Target, an Inovirus Gp2 family protein from Gammaproteobacteria: MISQVNAMLTYHSKVILIRFDLRLYAYTVDNSVITKFNRILFKWLKRKYGLKRIGFMWCRELEKAKQQHYHYALMLDGHKVRHPHDILIKVKQIWNEQLQGSEFTPKRCYYNLKRDDYNSIARAIWRISYLAKTRGKGYKPSQTKNYGTSRIKPKSG

Starting binder, a 90-residue minibinder: QDEDEDEDEEDEEDDEDFKEFSKAFTKILKDLEATGKVDESMLKELVDVMRRRGRRLGGDDDDDEFWEGIKDELYHFFHYYARFKRRRRQ

Predicted starting complex, target first:
Amino acid sequence: MISQVNAMLTYHSKVILIRFDLRLYAYTVDNSVITKFNRILFKWLKRKYGLKRIGFMWCRELEKAKQQHYHYALMLDGHKVRHPHDILIKVKQIWNEQLQGSEFTPKRCYYNLKRDDYNSIARAIWRISYLAKTRGKGYKPSQTKNYGTSRIKPKSG
Amino acid sequence: QDEDEDEDEEDEEDDEDFKEFSKAFTKILKDLEATGKVDESMLKELVDVMRRRGRRLGGDDDDDEFWEGIKDELYHFFHYYARFKRRRRQ
């Protein structure tokens, strides 16, 4: 998942990272709801902003009340997206109205990364470190199904 | 709940842990640009700061395999990013 921060920065000198949480009132056995959310959101994002690529990562958590949460980070071309406001409105619309969930926007909900600003990159990695923390044994993805990421290949270098 | 809570943090810029993280992160990148090498002790220190925060967030930070994987992912990030920046200057 840290590799997707790198991949986005190889294509874009500015990247906006947008953080939000998506909650269901129930547990589901698979992650089809987040896949459907991605499909709807990405179609809208590409049409509205003309994006060539969309980076994302999410981590699924099951709470005590058998309600599942998705901790979500979205990474977009920072030249085409300056502010998360309209995106967060659309995220809430999709999740709350079409998928029957509840969206939360944290206090610090977006980060502007620049290739030549190492502190900006460190801050984003620091913020998403919670998303990198998995409950499975070891780091091997095949042992856990509670996270998902984009698979953007970094530019040749 | 409150002992596990590192609430929806405001990305506290004056947080000593983040300051330590950012300092180590930046030094590794600068050293890598200058020497072509990642200092393994600095990389370990970087991961240790992340582990400390994971404990404050109530996570299972005793999983050595997980944190070794994070270290490997950071190592790859540093090497690839430094190579990419060097080539971009042409």

Every structure and outcome here is a computed prediction, not a measurement.

## Mutant 1

Briefly, what does D11E + L57F do to binding?

Prediction: Little or nothing. In the binder's opening loop, Glu11 loses the hydrogen bond Asp11 made to target Tyr111. In its second helix, Phe57 lies against target Tyr130, as leucine did, and adds a backbone hydrogen bond to Lys137. The starting design remains the parent.

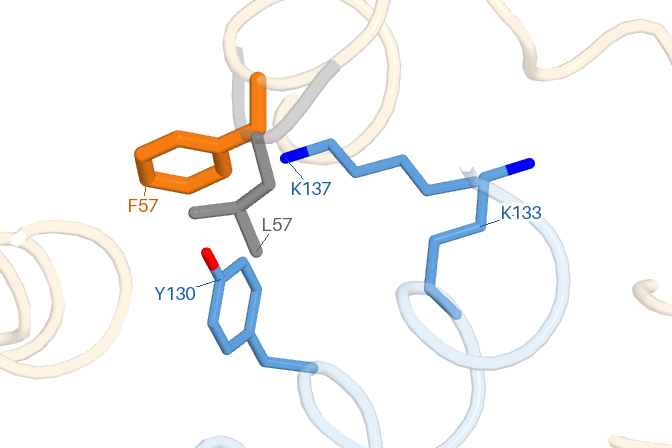
L57F near target Tyr130, Lys133 and Lys137, with the old side chain gray, the new one orange and target residues blue. Dashes in these pictures mark polar contacts in a single prediction; some don't hold up in repeat predictions, and the text doesn't count them.

## Mutant 2

Suppose someone swapped in E73W + F84G. Would that be an upgrade for binding?

Prediction: No, a downgrade. In the binder's third helix, Glu73 hydrogen-bonds to the backbone of target Met1, Ile2 and Ser3, whereas tryptophan only rests against Met1. Gly84, lacking a side chain, gives up phenylalanine's contacts with target Thr10 and Arg115. The binder shifts, and either loss could be responsible.

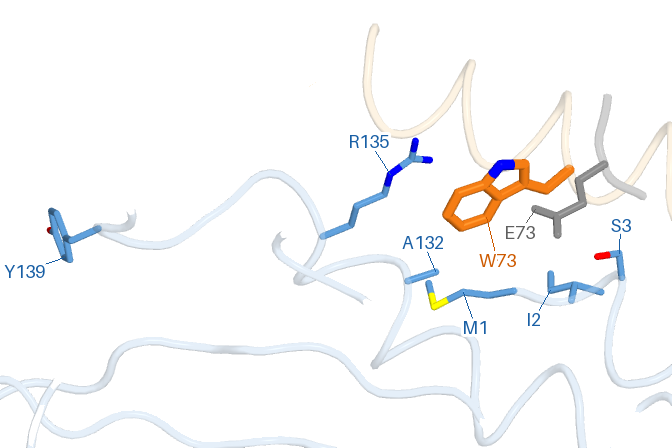
E73W near target Met1, Ile2 and Ser3.

## Mutant 3

What's the effect of R83Y + F84W on binding?

Prediction: Neutral. Binder Trp84 covers target Thr10 and Arg115 as phenylalanine did, suggesting room for a larger ring. Its neighbor Tyr83 drops arginine's hydrogen bond to the backbone of target Gly157, which appears dispensable.

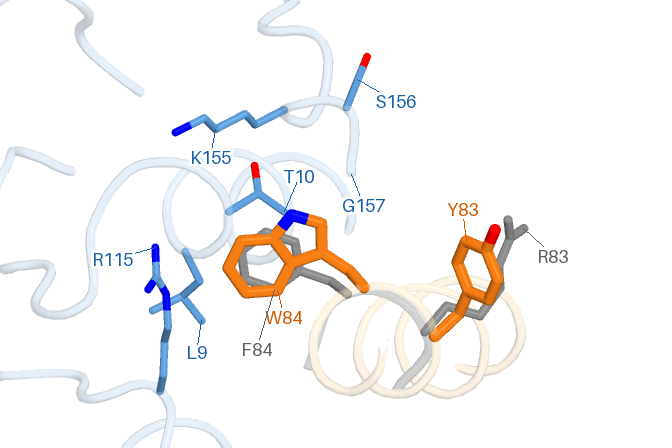
R83Y + F84W near target Thr10, Arg115 and Gly157.

## Mutant 4

Is this binder improved by F18W + D60Q?

Prediction: It appears not; little changes. In the binder's first helix, Trp18 keeps phenylalanine's contacts with target Ala122, Arg123 and Trp126, so either large aromatic seems to fit. Binder loop position 60 has no lasting contact before or after.

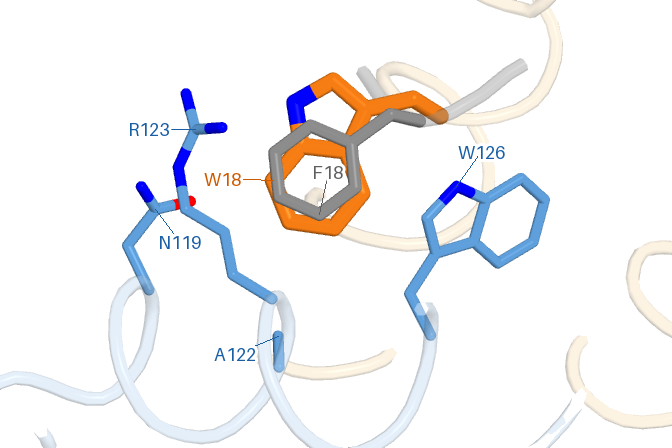
F18W near target Ala122, Arg123 and Trp126.

## Mutant 5

Briefly, what does R53F + Y80S do to binding?

Prediction: Improves it. Arg53, in the binder's second helix, touched target Trp126 and hydrogen-bonded to its backbone, but sat near the like-charged Arg127. Phe53 trades that bond and the likely repulsion for packing against both Trp126 and Tyr130. The binder shifts, and its Met50 and Trp67 also engage Tyr130.

In the third helix, Ser80 gives up tyrosine's contact with target Thr10 and just grazes Asn6. Better aromatic packing is a plausible explanation, though neither replacement is tested alone. This mutant becomes the parent.

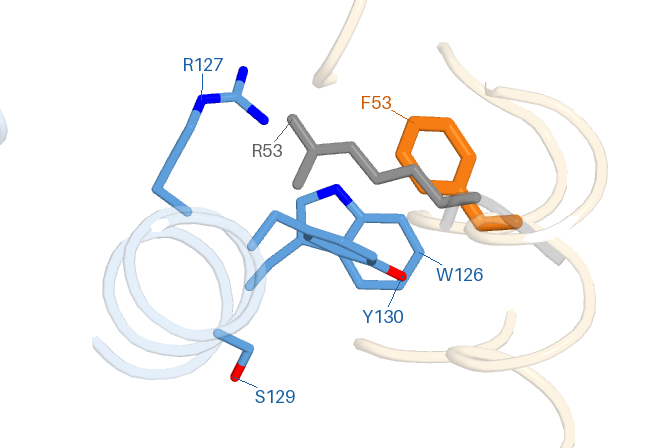
R53F near target Trp126, Arg127 and Tyr130.

## Mutant 6

Suppose someone swapped in F18H + E33R. Would that be an upgrade?

Prediction: No, a large downgrade. Smaller and more polar than phenylalanine, binder His18 keeps target Trp126 but loses Ala122 and Arg123. Further along the first helix, Arg33 loses glutamate's hydrogen bond to target Tyr118. The binder moves, and its Met50 and Trp67 release Tyr130. Either replacement may be to blame.

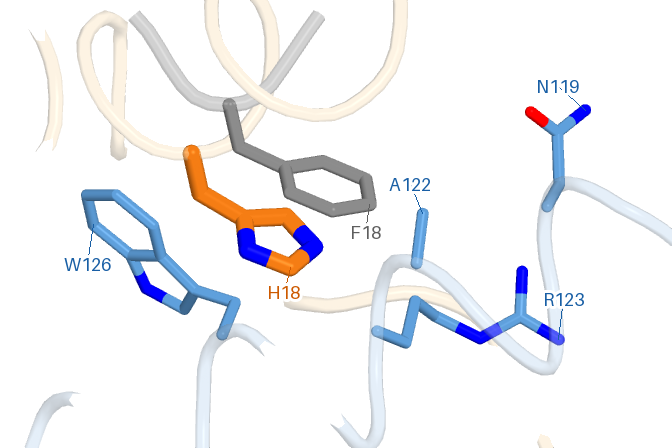
F18H near target Ala122, Arg123 and Trp126.

## Mutant 7

What's the effect of F77A + R89K on binding?

Prediction: Negative. Phe77, in the binder's third helix, bridges target Ile2, Asn6, Ile121 and Ile125. Alanine only brushes the first two, and the binder shifts, losing contacts at Trp126 and Tyr130. Binder position 89 has no lasting contact either way, so the underfilled hydrophobic patch is the likelier cause.

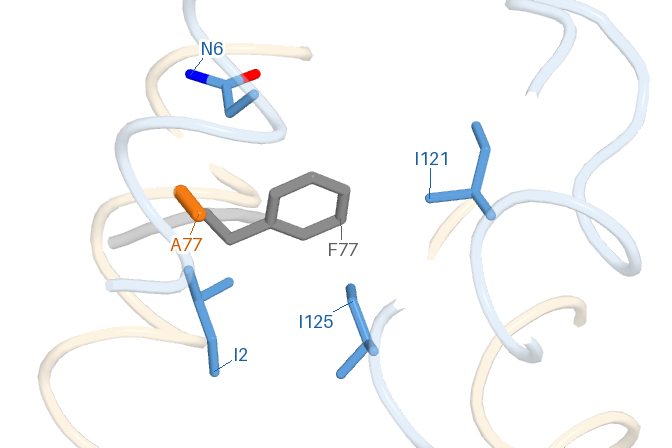
F77A near target Ile2, Asn6, Ile121 and Ile125.

## Mutant 8

Is this binder improved by D8Y + F77W?

Prediction: It appears not; binding worsens. Binder Trp77 reaches the same four target residues as phenylalanine, and loop residue Tyr8 loses only aspartate's faint contact with target Lys107. The contacts do not explain the decline, though tryptophan may be too bulky here.

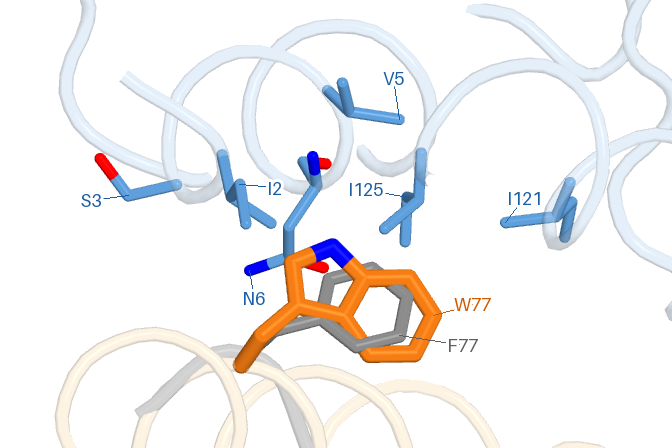
F77W near target Ile2, Asn6, Ile121 and Ile125.

## Mutant 9

Briefly, what does D17I + E73F do to binding?

Prediction: Impairs it greatly. Binder Phe73 lies against target Ile2, Ile128 and Ser129, but cannot make glutamate's hydrogen bonds to the Met1 and Ile2 backbone. The binder shifts, and its Met50, Phe53 and Trp67 all leave target Tyr130. In the first helix, Ile17 loses just a glancing contact with target Trp126. Both aromatics tried at 73 accompany a decline, suggesting that the target's N-terminus prefers a hydrogen-bond acceptor.

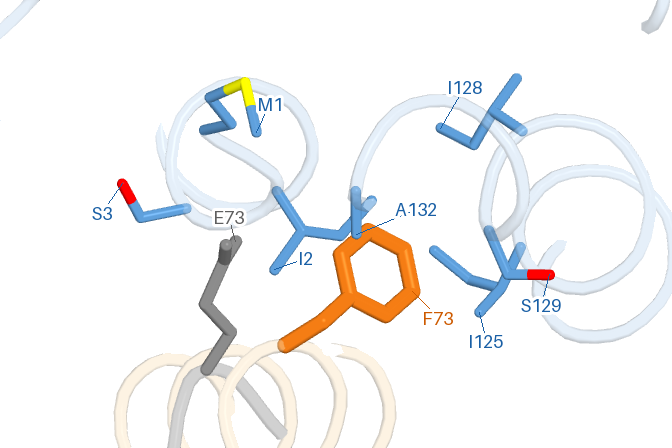
E73F near target Met1, Ile2, Ile128 and Ser129.

## Mutant 10

Suppose someone swapped in S22A + I70L. Would that be an upgrade?

Prediction: No, more of a wash. In the binder's first helix, Ala22 forfeits serine's hydrogen bond to target Asn119, which seems inessential. In the third, Leu70 skims target Ser129, as isoleucine did, and now Ile2. The binder shifts, with its Met50 replacing Trp67 against target Tyr130.

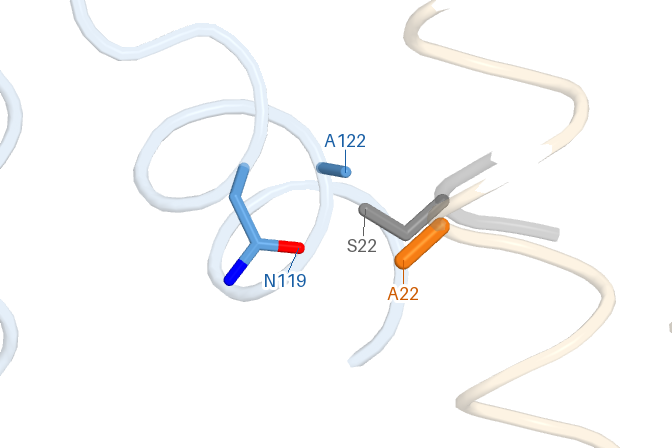
S22A near target Asn119 and Ala122.

## Mutant 11

What's the effect of E12R + F77M on binding?

Prediction: Neutral. Binder Met77 keeps target Ile2 and Asn6 but loses Ile121 and Ile125. A flexible, medium-sized hydrophobe may suit this spot better than alanine or tryptophan. Loop residue Arg12 sheds only faint contacts, while binder Glu10 and Glu13 gain possibly compensating salt bridges to target Arg127 and Arg108.

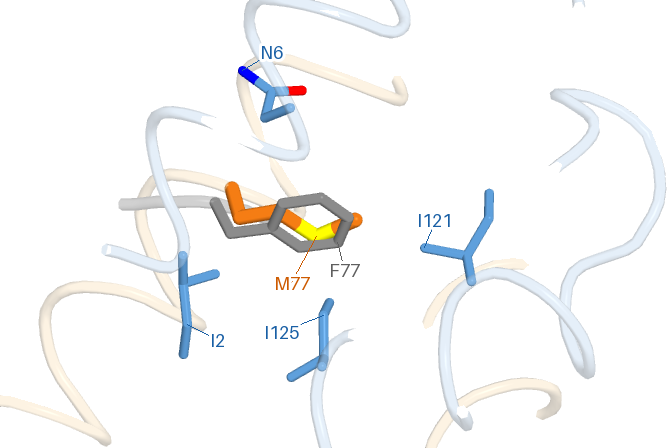
F77M near target Ile2, Asn6, Ile121 and Ile125.

## Mutant 12

Is this binder improved by F21V + F25Y?

Prediction: It appears not; binding worsens sharply. In the parent's first helix, Phe21 covers target Ala122 and Trp126, and Phe25 covers Ile121, Ala122 and Ile125. Valine may leave a gap, or tyrosine may bury a hydroxyl among nonpolar groups. The mutant cannot be placed reliably on the target, so its contacts are unknown.

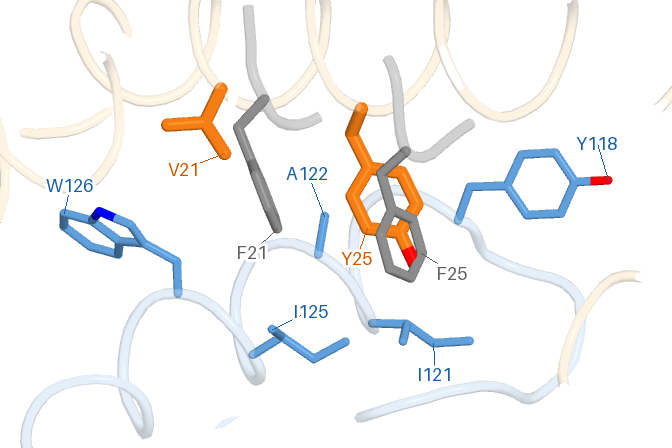
F21V + F25Y with target Ile121, Ala122, Ile125 and Trp126.

## Mutant 13

Briefly, what does D17L + K85L do to binding?

Prediction: Improves it. In the binder's third helix, Lys85 hydrogen-bonded to target Tyr118; leucine packs against that residue instead, plausibly a better match for an aromatic ring. Binder Leu17 only grazes target Trp126, as aspartate did. The contacts point to position 85, although the leucines are not tested separately. This mutant becomes the parent.

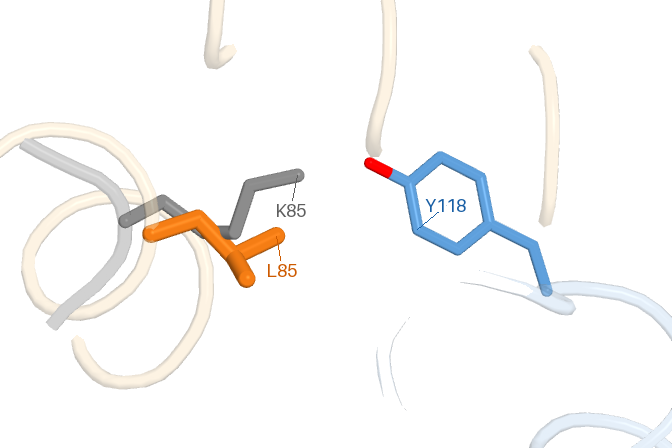
K85L beside target Tyr118.

## Mutant 14

Suppose someone swapped in F53H + L57R. Would that be an upgrade?

Prediction: No, more of a wash. Binder His53 still lies against target Trp126 and Tyr130, so a smaller ring appears to suffice. Arg57 has less contact with Tyr130 than leucine had. The binder shifts, gaining a salt bridge from its Asp8 to target Arg127 but losing the hydrogen bond between its Met50 backbone and Tyr130.

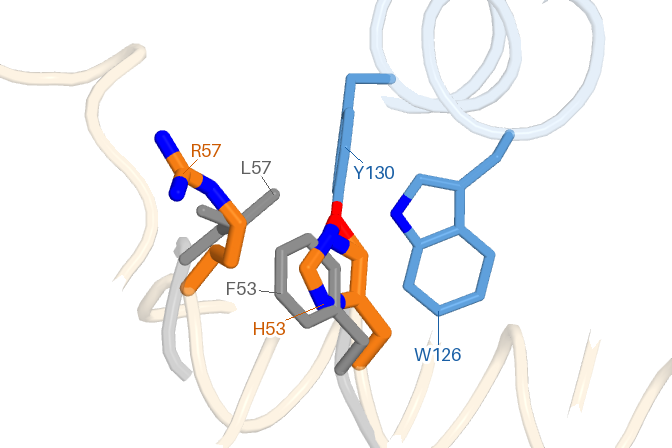
F53H + L57R near target Trp126 and Tyr130.

## Mutant 15

What's the effect of I70L + Y75R on binding?

Prediction: Neutral. Binder Leu70 rests on target Ser129 like the similarly sized isoleucine. Position 75, also in the third helix, has no lasting target contact as either residue.

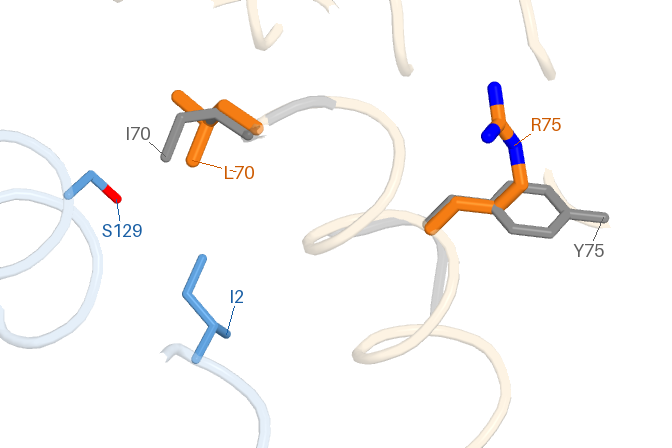
I70L + Y75R with target Ile2 and Ser129.

## The final design

The best design is mutant 13, carrying D17L + R53F + Y80S + K85L. It is predicted to bind far better than the starting binder, with a confidently modelled interface.

Final sequence: QDEDEDEDEEDEEDDELFKEFSKAFTKILKDLEATGKVDESMLKELVDVMRRFGRRLGGDDDDDEFWEGIKDELYHFFHSYARFLRRRRQ

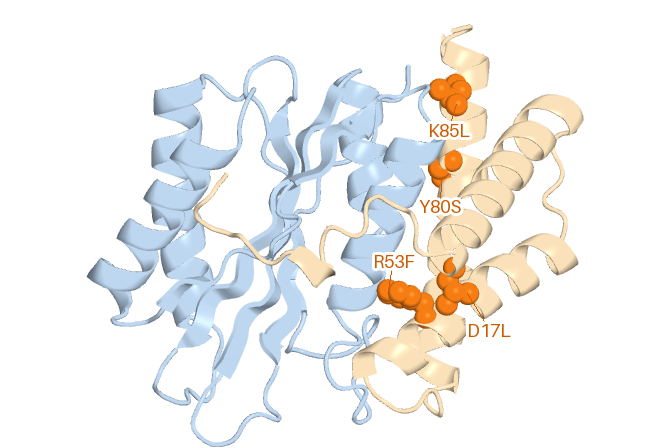
The final complex, with the target pale blue, the binder pale orange and the replaced side chains as orange spheres.

## What this target wants

The predictions favor hydrophobic cover along the target helix spanning Tyr118 to Tyr130. That means phenylalanine at binder positions 21 and 25, phenylalanine or tryptophan at 18, a ring at 53 against target Trp126 and Tyr130, and leucine at 85 against Tyr118.

Near the target's N-terminus, they favor binder Glu73 for backbone hydrogen bonds, phenylalanine or methionine at 77, and a large aromatic at 84. Binder Tyr81 also packs against target Leu9, Arg115 and Ile121, but is never varied.

They disfavor aromatics at 73, alanine or tryptophan at 77, and the pairs F18H + E33R and F21V + F25Y. Because every mutant carries two replacements, these single-position preferences remain inferences.